Minibinder design against a SnoaL-like domain protein

The target was a SnoaL-like domain protein from Alphaproteobacteria.

Target sequence: MTLKSEIEKIDDGFFAALNAMFEGDVAPMEALWSHADDVIYMGPSPDLFHIGWKVTDQDWVAQGRALLGGSIKVLNRHVVLGDTLATVHHVAEASGQGDGSGIRMRGTNVYRHEGGAWKLIAHHSDPLPYIDL

Starting binder sequence: GIGGFSDAARVRAAKVLVEFDPEKLKGKSEAARRLIEVVRSGAPDEEIAEAASDPYLFPYTQRAAIEYPPE

This is the structural model for those sequences.
Amino acid sequence: MTLKSEIEKIDDGFFAALNAMFEGDVAPMEALWSHADDVIYMGPSPDLFHIGWKVTDQDWVAQGRALLGGSIKVLNRHVVLGDTLATVHHVAEASGQGDGSGIRMRGTNVYRHEGGAWKLIAHHSDPLPYIDL
Amino acid sequence: GIGGFSDAARVRAAKVLVEFDPEKLKGKSEAARRLIEVVRSGAPDEEIAEAASDPYLFPYTQRAAIEYPPE
């Protein structure tokens, strides 16, 4: 398996973890992230800018409790590889249950190789308000 | 999260936002003004879901759903 395809599989895990979180299960998301004090979580909530795992995890747990429902899928994705960092840039579509229309999101995930595994260290996402669905 | 709500969750979030924290919406956009109007008029849930689906409103309704979780 190439490093690119390994990172793509891990990033597929991020979207699976989001879909689990919509149904209240945050454990996959918690396992995906580095638990370091330098992780960054931004968006899409207004003014959301978390630095460090503690506050990031608190927000993921709160999101699971909201029982948001719906689903998300990646539409377009590009991977940039470095030695110990990889970035993944995407357009994704978030949809409600039984609703064919959705919200387009642009985002970036940064993965860091830590202790023999690739862990998420930054996630940034915002909606695309100028693209109608 | 970055997900798009189920229609039920979106409607619930919109109602909670307008009822308990409408100041977050006032003056933000025409979409925000319309959401307040639609919720306060007692519109059907389908109409509220449509009004709340505007991408400019997503950050506000998502945060409301998180801050005021279901029972």

All structures and binding outcomes described here came from computational prediction, and none was measured.

The first candidate carried F20K. Predicted affinity was higher than for the starting binder, so it became the reference, the best design so far and the base for further mutations. Neither side chain at this helix 1 position made steady contact with the target. Binder Q62 did begin to pack against target L68, suggesting an indirect effect.

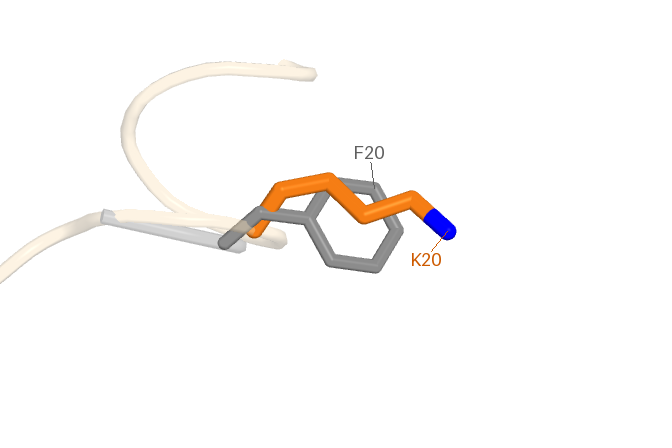
F20K, with no target residue near enough to draw; close-ups show old side chains in gray, new ones in orange and target residues in blue. These views use one predicted model apiece and draw its polar contacts as dashes; the text goes by what most predictions agree on, which may be fewer bonds.

G3M, in the binder's N-terminal loop, was predicted to weaken binding and was dropped. The glycine had only grazed target F22, I72, A94 and M105, and methionine likewise just brushed F22, Q63, L68, I72 and A94. Binder G1 gained a backbone hydrogen bond to target Y41, and binder I2 packed against target I72. Methionine may have cost flexibility without finding a snug site of its own.

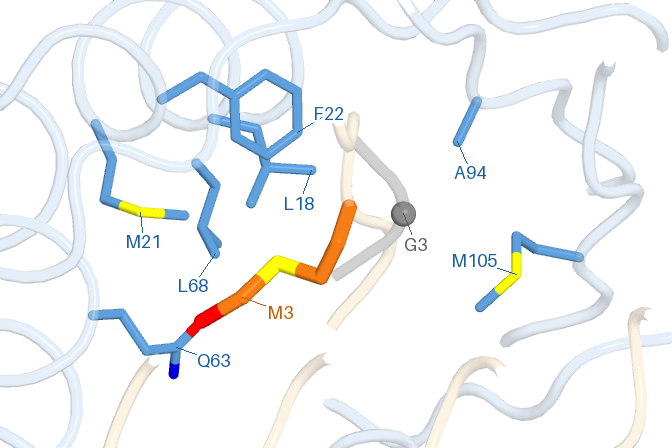
G3M near target F22, Q63, L68, A94 and M105.

F5Y, in the same loop, was disfavored by the calculation. Tyrosine rested on target L68 as phenylalanine had, but the backbone hydrogen bond to target G69 disappeared. So did the packing of binder S6 on target G69 and of binder Q62 on target L68. The added hydroxyl may have displaced the loop from this hydrophobic spot, and F5 stayed.

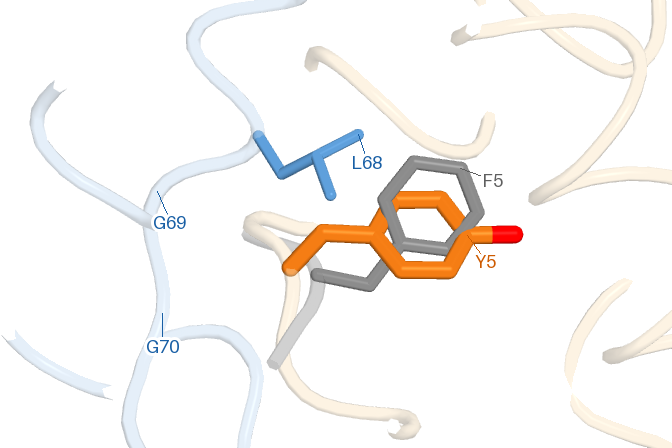
F5Y with target L68, G69 and G70.

A candidate combining I2L, P55R and P70S was inferior by the score and was set aside. Binder position 2 kept target P44 and traded Q63 for M105, R55 lay against target P129 as the proline had, and S70 lost the proline's contact with target A66. The pose shifted, bringing a salt bridge from binder R10 to target D99 and packing of binder I66 on target L68. However, binder F5 and S6 lost their backbone hydrogen bonds to the target's L68–G69 loop, and F5 came off L68, which may have outweighed the gains.

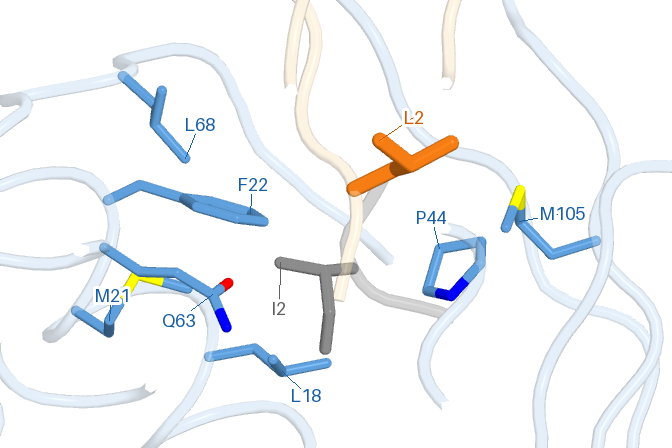
I2L among target L18, F22, P44, Q63 and M105.

With G3F, Y60L and P70K together, predicted affinity was far lower, and the reference stood. F3 lost even the glycine's glancing contacts, and K70 no longer held target A66, although L60 still packed on target P46. Binder I2, S6 and P59 lost their packing on target P44, G69 and P46, respectively. The damage was spread across the interface and could not be assigned to one mutation.

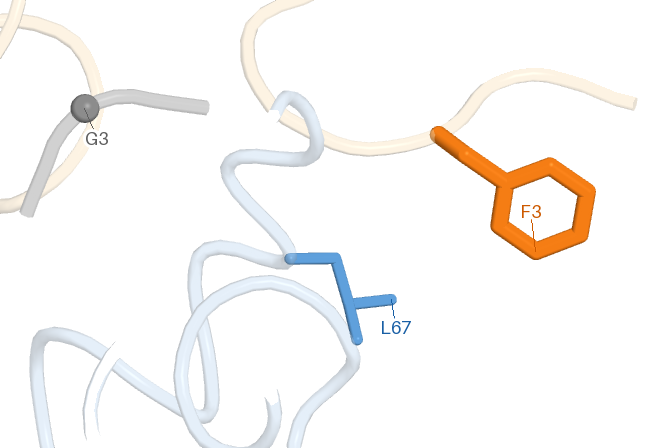
G3F near target L67, with the old binder overlaid on the new pose.

For V16A, D21M and P55A, the predicted effect was positive, and all three entered the reference. Binder positions 16 and 21 had no steady target contact before or after. In helix 4, A55 kept the proline's contact with target P129 and added I103. The pose shifted so that binder R12 hydrogen-bonded to the backbone of target A66 and binder Q62 packed on target P44. Binder I2 left target P44, while F5 and S6 lost contacts with target G69. Alanine plausibly suited the nonpolar surface, but its contribution was not isolated.

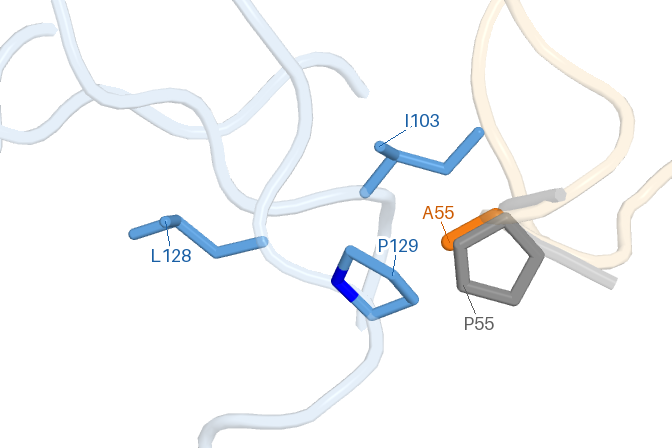
P55A beside target I103, L128 and P129.

R12M was strongly disfavored by the calculation and was discarded. From helix 1, the arginine had donated a hydrogen bond to the backbone of target A66, at the end of a target helix. The methionine candidate had no reliable pose. Methionine is also long but cannot donate that bond, which suggested that the polar tip of R12 mattered.

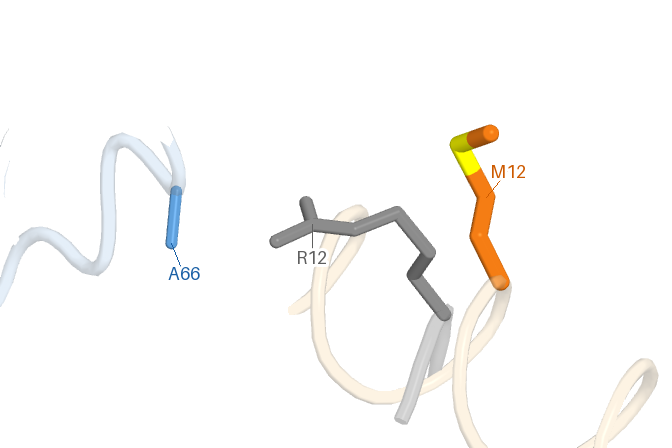
R12M near target A66, overlaid on the reference pose.

The pair I2S and Q62L was predicted to strengthen binding and became the reference. Binder I2 had by then only skimmed target S101, and serine sat just as lightly by S101 and G102. In helix 4, Q62 had packed on target P44, whereas leucine reached both P44 and L68. Binder S6 regained target G69 and binder F58 packed on target P127, although binder A55 lost target I103. Replacing an amide with a hydrophobic side chain between two nonpolar residues was a plausible cause, but neither mutation was tested alone.

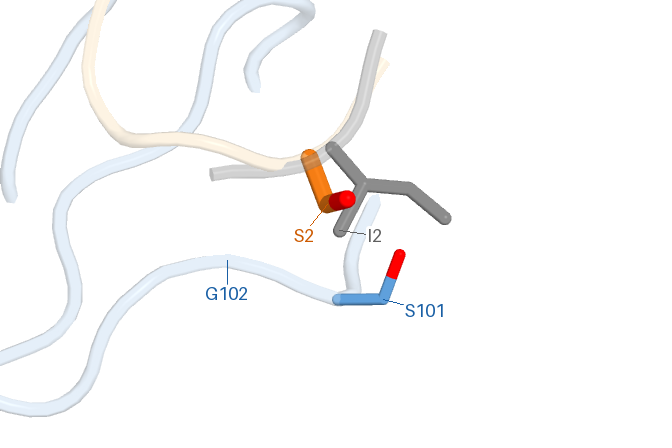
I2S next to target S101 and G102.

Combining F5Y, A9D and A55H gave a much lower predicted affinity, and none was kept. Binder F5 and A9 had both packed on target L68, while A55 lightly touched target P127. The candidate could not be placed with confidence. F5Y had already been unfavorable alone, and aspartate at position 9 would have put a charge against a leucine. The part played by histidine was unknown.

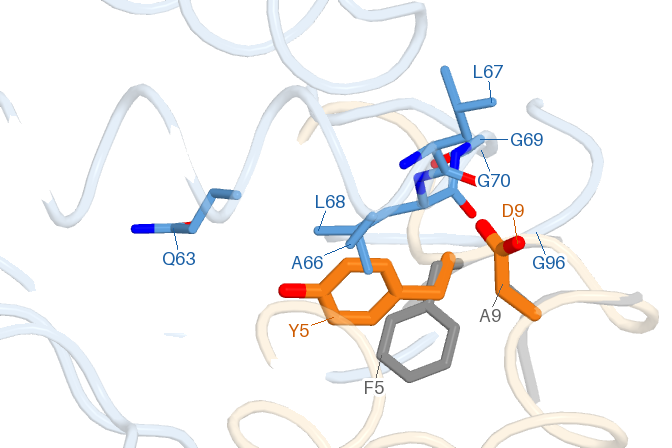
F5Y and A9D near target A66, L67, L68 and G69, overlaid on the reference pose.

G4H, L62F and I66V together were far inferior by the score, leaving the reference unchanged. Binder G4 had lain loosely along target G69, A94, S95, G96 and I103. Binder L62 had bridged target P44 and L68, and binder I66 had packed on A62 and Q63 of the target helix. No dependable pose emerged. The two new rings might have crowded their sites, or the shorter valine might have lost reach.

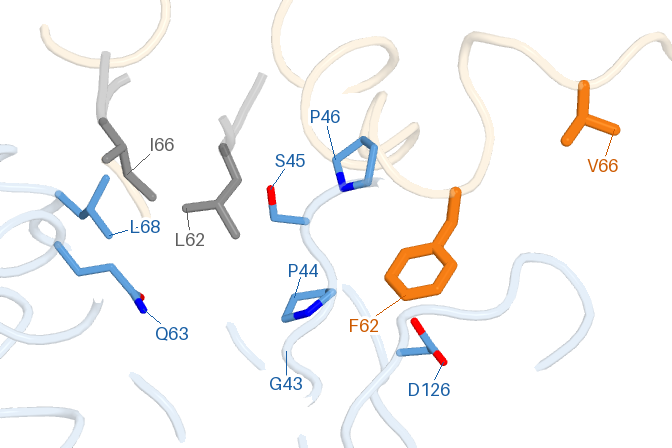
L62F and I66V near target P44, Q63 and L68, overlaid on the reference pose.

R63S with A65V, both in helix 4, had a large negative predicted effect and was not retained. Binder R63 had formed a hydrogen bond to target S45 and a salt bridge with target D59, while binder A65 had only grazed target A66 and L68. The candidate's position on the target was uncertain. Serine lacks the charge and length for that salt bridge, though valine, a poorer helix former than alanine, could also have contributed.

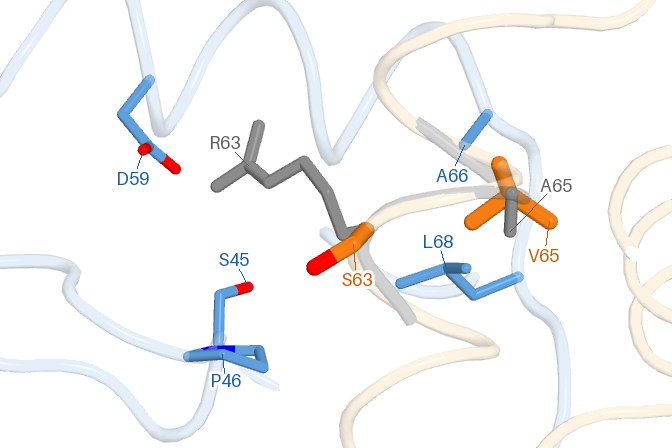
R63S and A65V with target S45, P46, D59, A66 and L68.

A55R with A65L was predicted to weaken binding greatly, and both alanines stayed. Each had made only faint contact. R55 now packed on target P129 and formed a salt bridge with target D132, while L65 packed on target L68. Meanwhile, binder S6 lost its hydrogen bonds to the backbone of target L68 and its packing on G69. The larger side chains may have gained their contacts at the expense of a more valuable anchor.

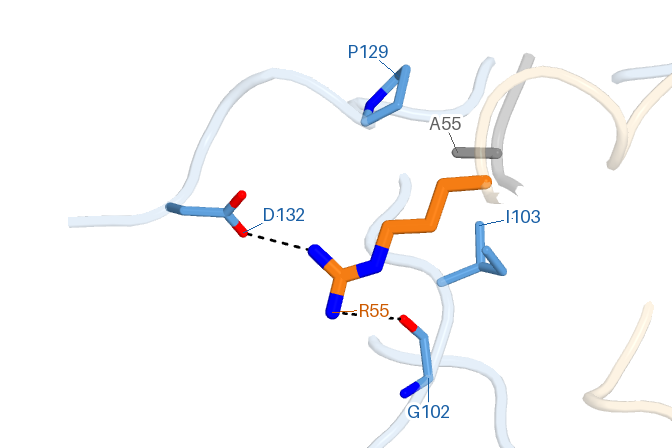
A55R with target G102, I103, P129 and D132.

Predicted affinity was far lower with Y56F, which was dropped. The tyrosine, in helix 4, had packed on target P129, and the phenylalanine candidate yielded no trustworthy pose. Only a hydroxyl had been removed, and no hydrogen bond from it to the target had been seen, so the contacts did not explain the size of the loss.

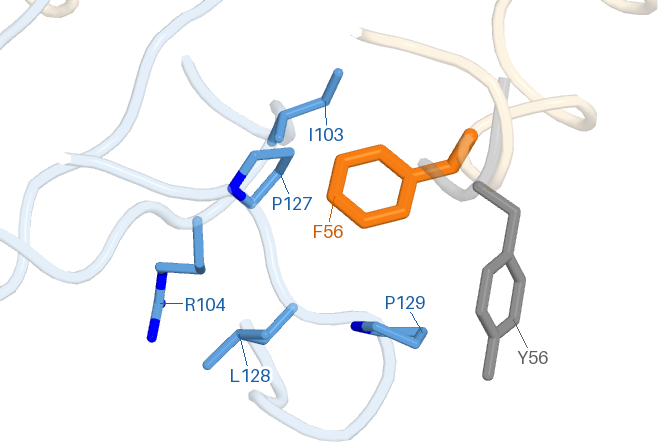
Y56F near target I103, P127 and P129, overlaid on the reference pose.

The calculation strongly disfavored R10K with F58M, and the reference was kept. Binder R10 had no steady target contact, but F58 had nestled among target P44, I103, M105 and P127. The candidate had no well-defined binding mode. Flexible methionine might have filled that hydrophobic patch less well than a flat ring, although the lysine could not be ruled out as a cause.

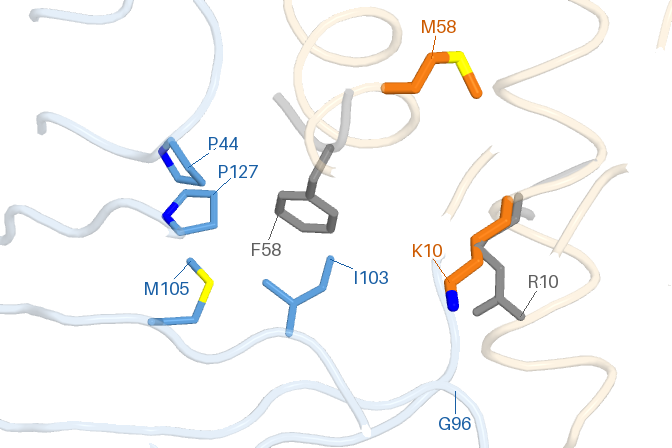
F58M and R10K with target P44, G96, I103, M105 and P127, overlaid on the reference pose.

D7V was far inferior by the score and was discarded. Binder D7 had no steady contact with the target and the valine candidate lacked a reliable pose, so contacts offered no explanation. Aspartate often stabilizes the start of a helix, and here it may have helped helix 1 position the preceding loop.

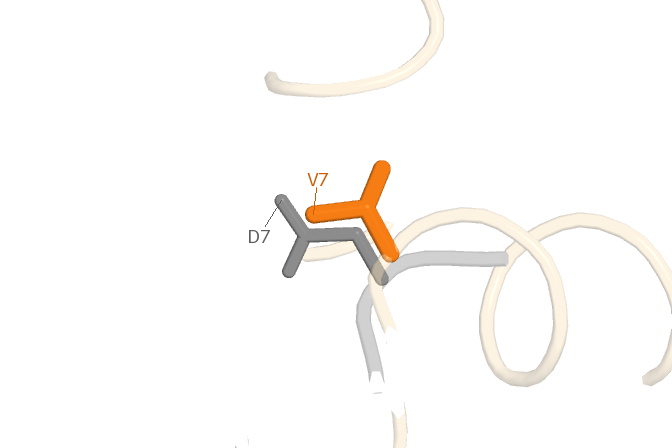
D7V overlaid on the reference pose, with no target residue near enough to draw.

For S2Q, F5T and P59L, the predicted effect was strongly negative, and none was carried forward. Binder S2 had only brushed target S101 and G102, but F5 had covered target L68 and P59 had fitted against target S45, P46 and P127. No confident placement was found. Threonine offered less hydrophobic surface and leucine replaced a compact ring, so either could have disturbed the fit.

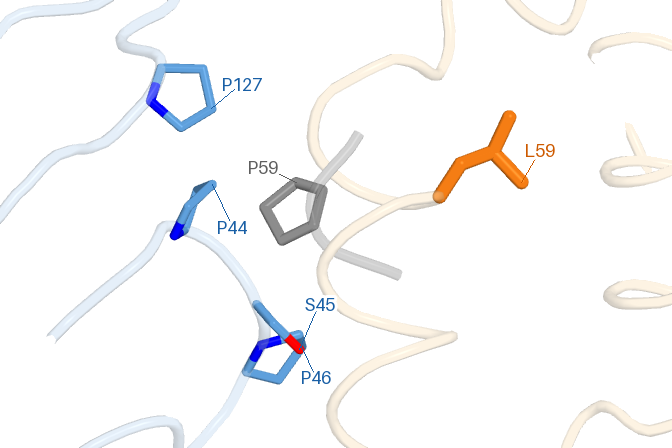
P59L near target P44, S45, P46 and P127, overlaid on the reference pose.

G1Y, G4L and P59I were together predicted to weaken binding sharply and were set aside. Binder G1 had lightly touched target S101, G4 had skirted the target's A94–G96 stretch, and P59 had packed on target S45, P46 and P127. The pose again could not be trusted. Positions 4 and 59 had each now been enlarged twice with poor predictions, hinting at limited room, but always alongside other mutations.

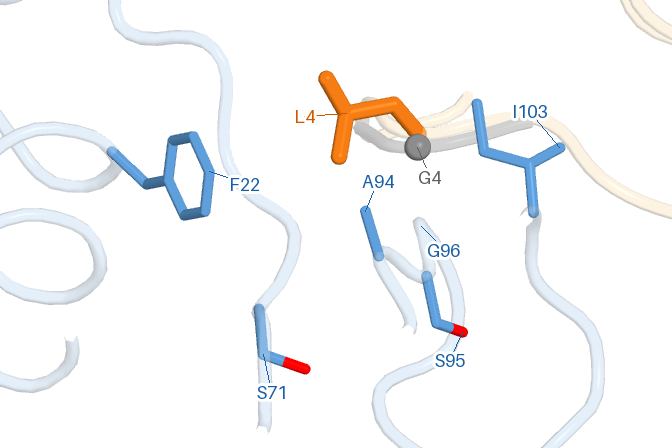
G4L near target F22, A94, S95, G96 and I103.

K26E left predicted affinity essentially unchanged, and the reference kept its lysine. Neither residue at this binder loop position made steady contact with the target, consistent with a site indifferent to charge reversal.

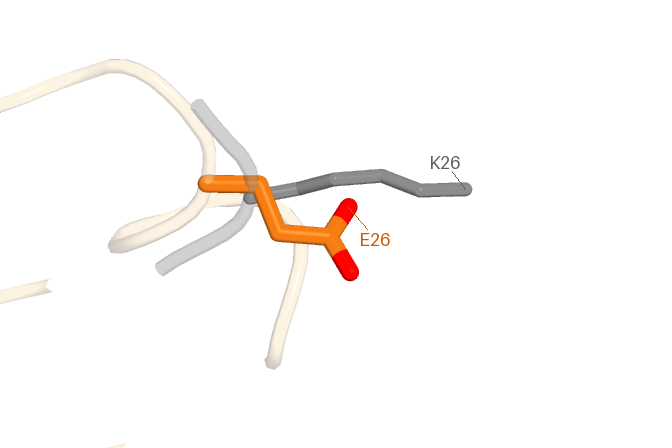
K26E, with no target residue near enough to draw.

R10E, in helix 1, was heavily disfavored by the calculation and was not adopted. The arginine had no steady target contact, and the glutamate candidate had no dependable pose. Binder R10 had reached target D99 in one earlier candidate, so repulsion from that acidic residue was possible, though the reference's contacts did not establish it.

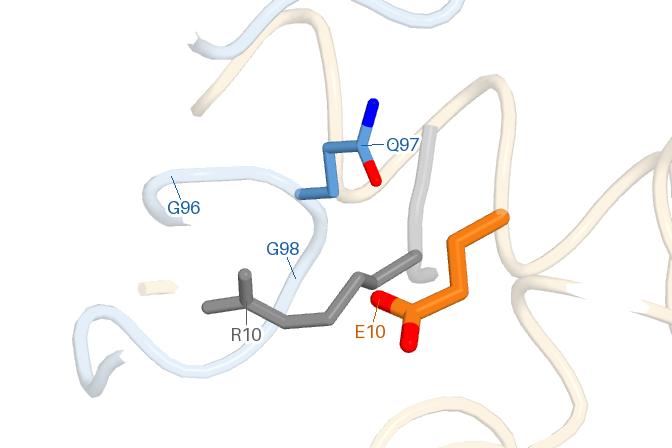
R10E near target G96, Q97 and G98.

The best design overall carried I2S, V16A, F20K, D21M, P55A and Q62L. Its predicted affinity was far higher than that of the starting binder, and its interface was modelled with confidence.

Final binder sequence: GSGGFSDAARVRAAKALVEKMPEKLKGKSEAARRLIEVVRSGAPDEEIAEAASDAYLFPYTLRAAIEYPPE

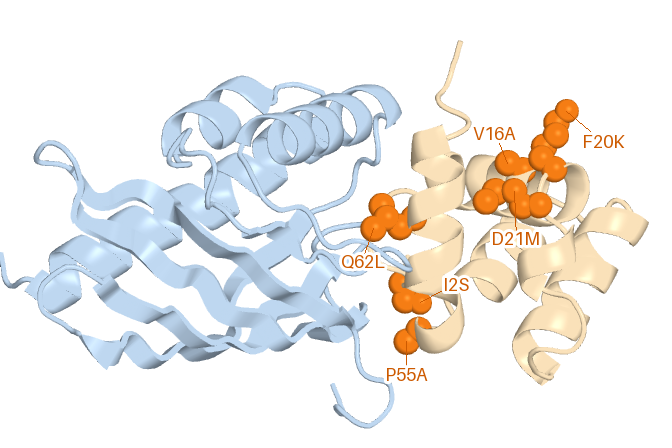
The final complex, with the target in pale blue, the binder in pale orange and side chains that differ from the start as orange spheres.

The predictions favored a binder that surrounded target L68 with nonpolar side chains, supplied by F5, A9 and L62, while binder S6 hydrogen-bonded to the L68 backbone. Along helix 4, the preferred design placed aromatic F58 on target P44, I103, M105 and P127, compact P59 and aromatic Y60 on target P46, and tyrosine 56 on target P129. Hydrophobic I66 lay on target A62 and Q63, and binder P70 on target A66 and L67. Two arginines supplied polar anchors: R12 to the backbone of target A66, and R63 to target S45 and D59. Of these preferences, only F5, R12 and Y56 were tested by single mutations.

The predictions also favored keeping binder D7 and R10 despite their lack of steady contacts. They argued against methionine at position 3, a hydroxyl on F5 and removal of the hydroxyl from Y56. On the weaker evidence of combined mutations, they discouraged bulk at binder positions 4, 55, 59 and 65, charge against target L68, and new contacts that came at the cost of the backbone hydrogen bonds made by binder S6.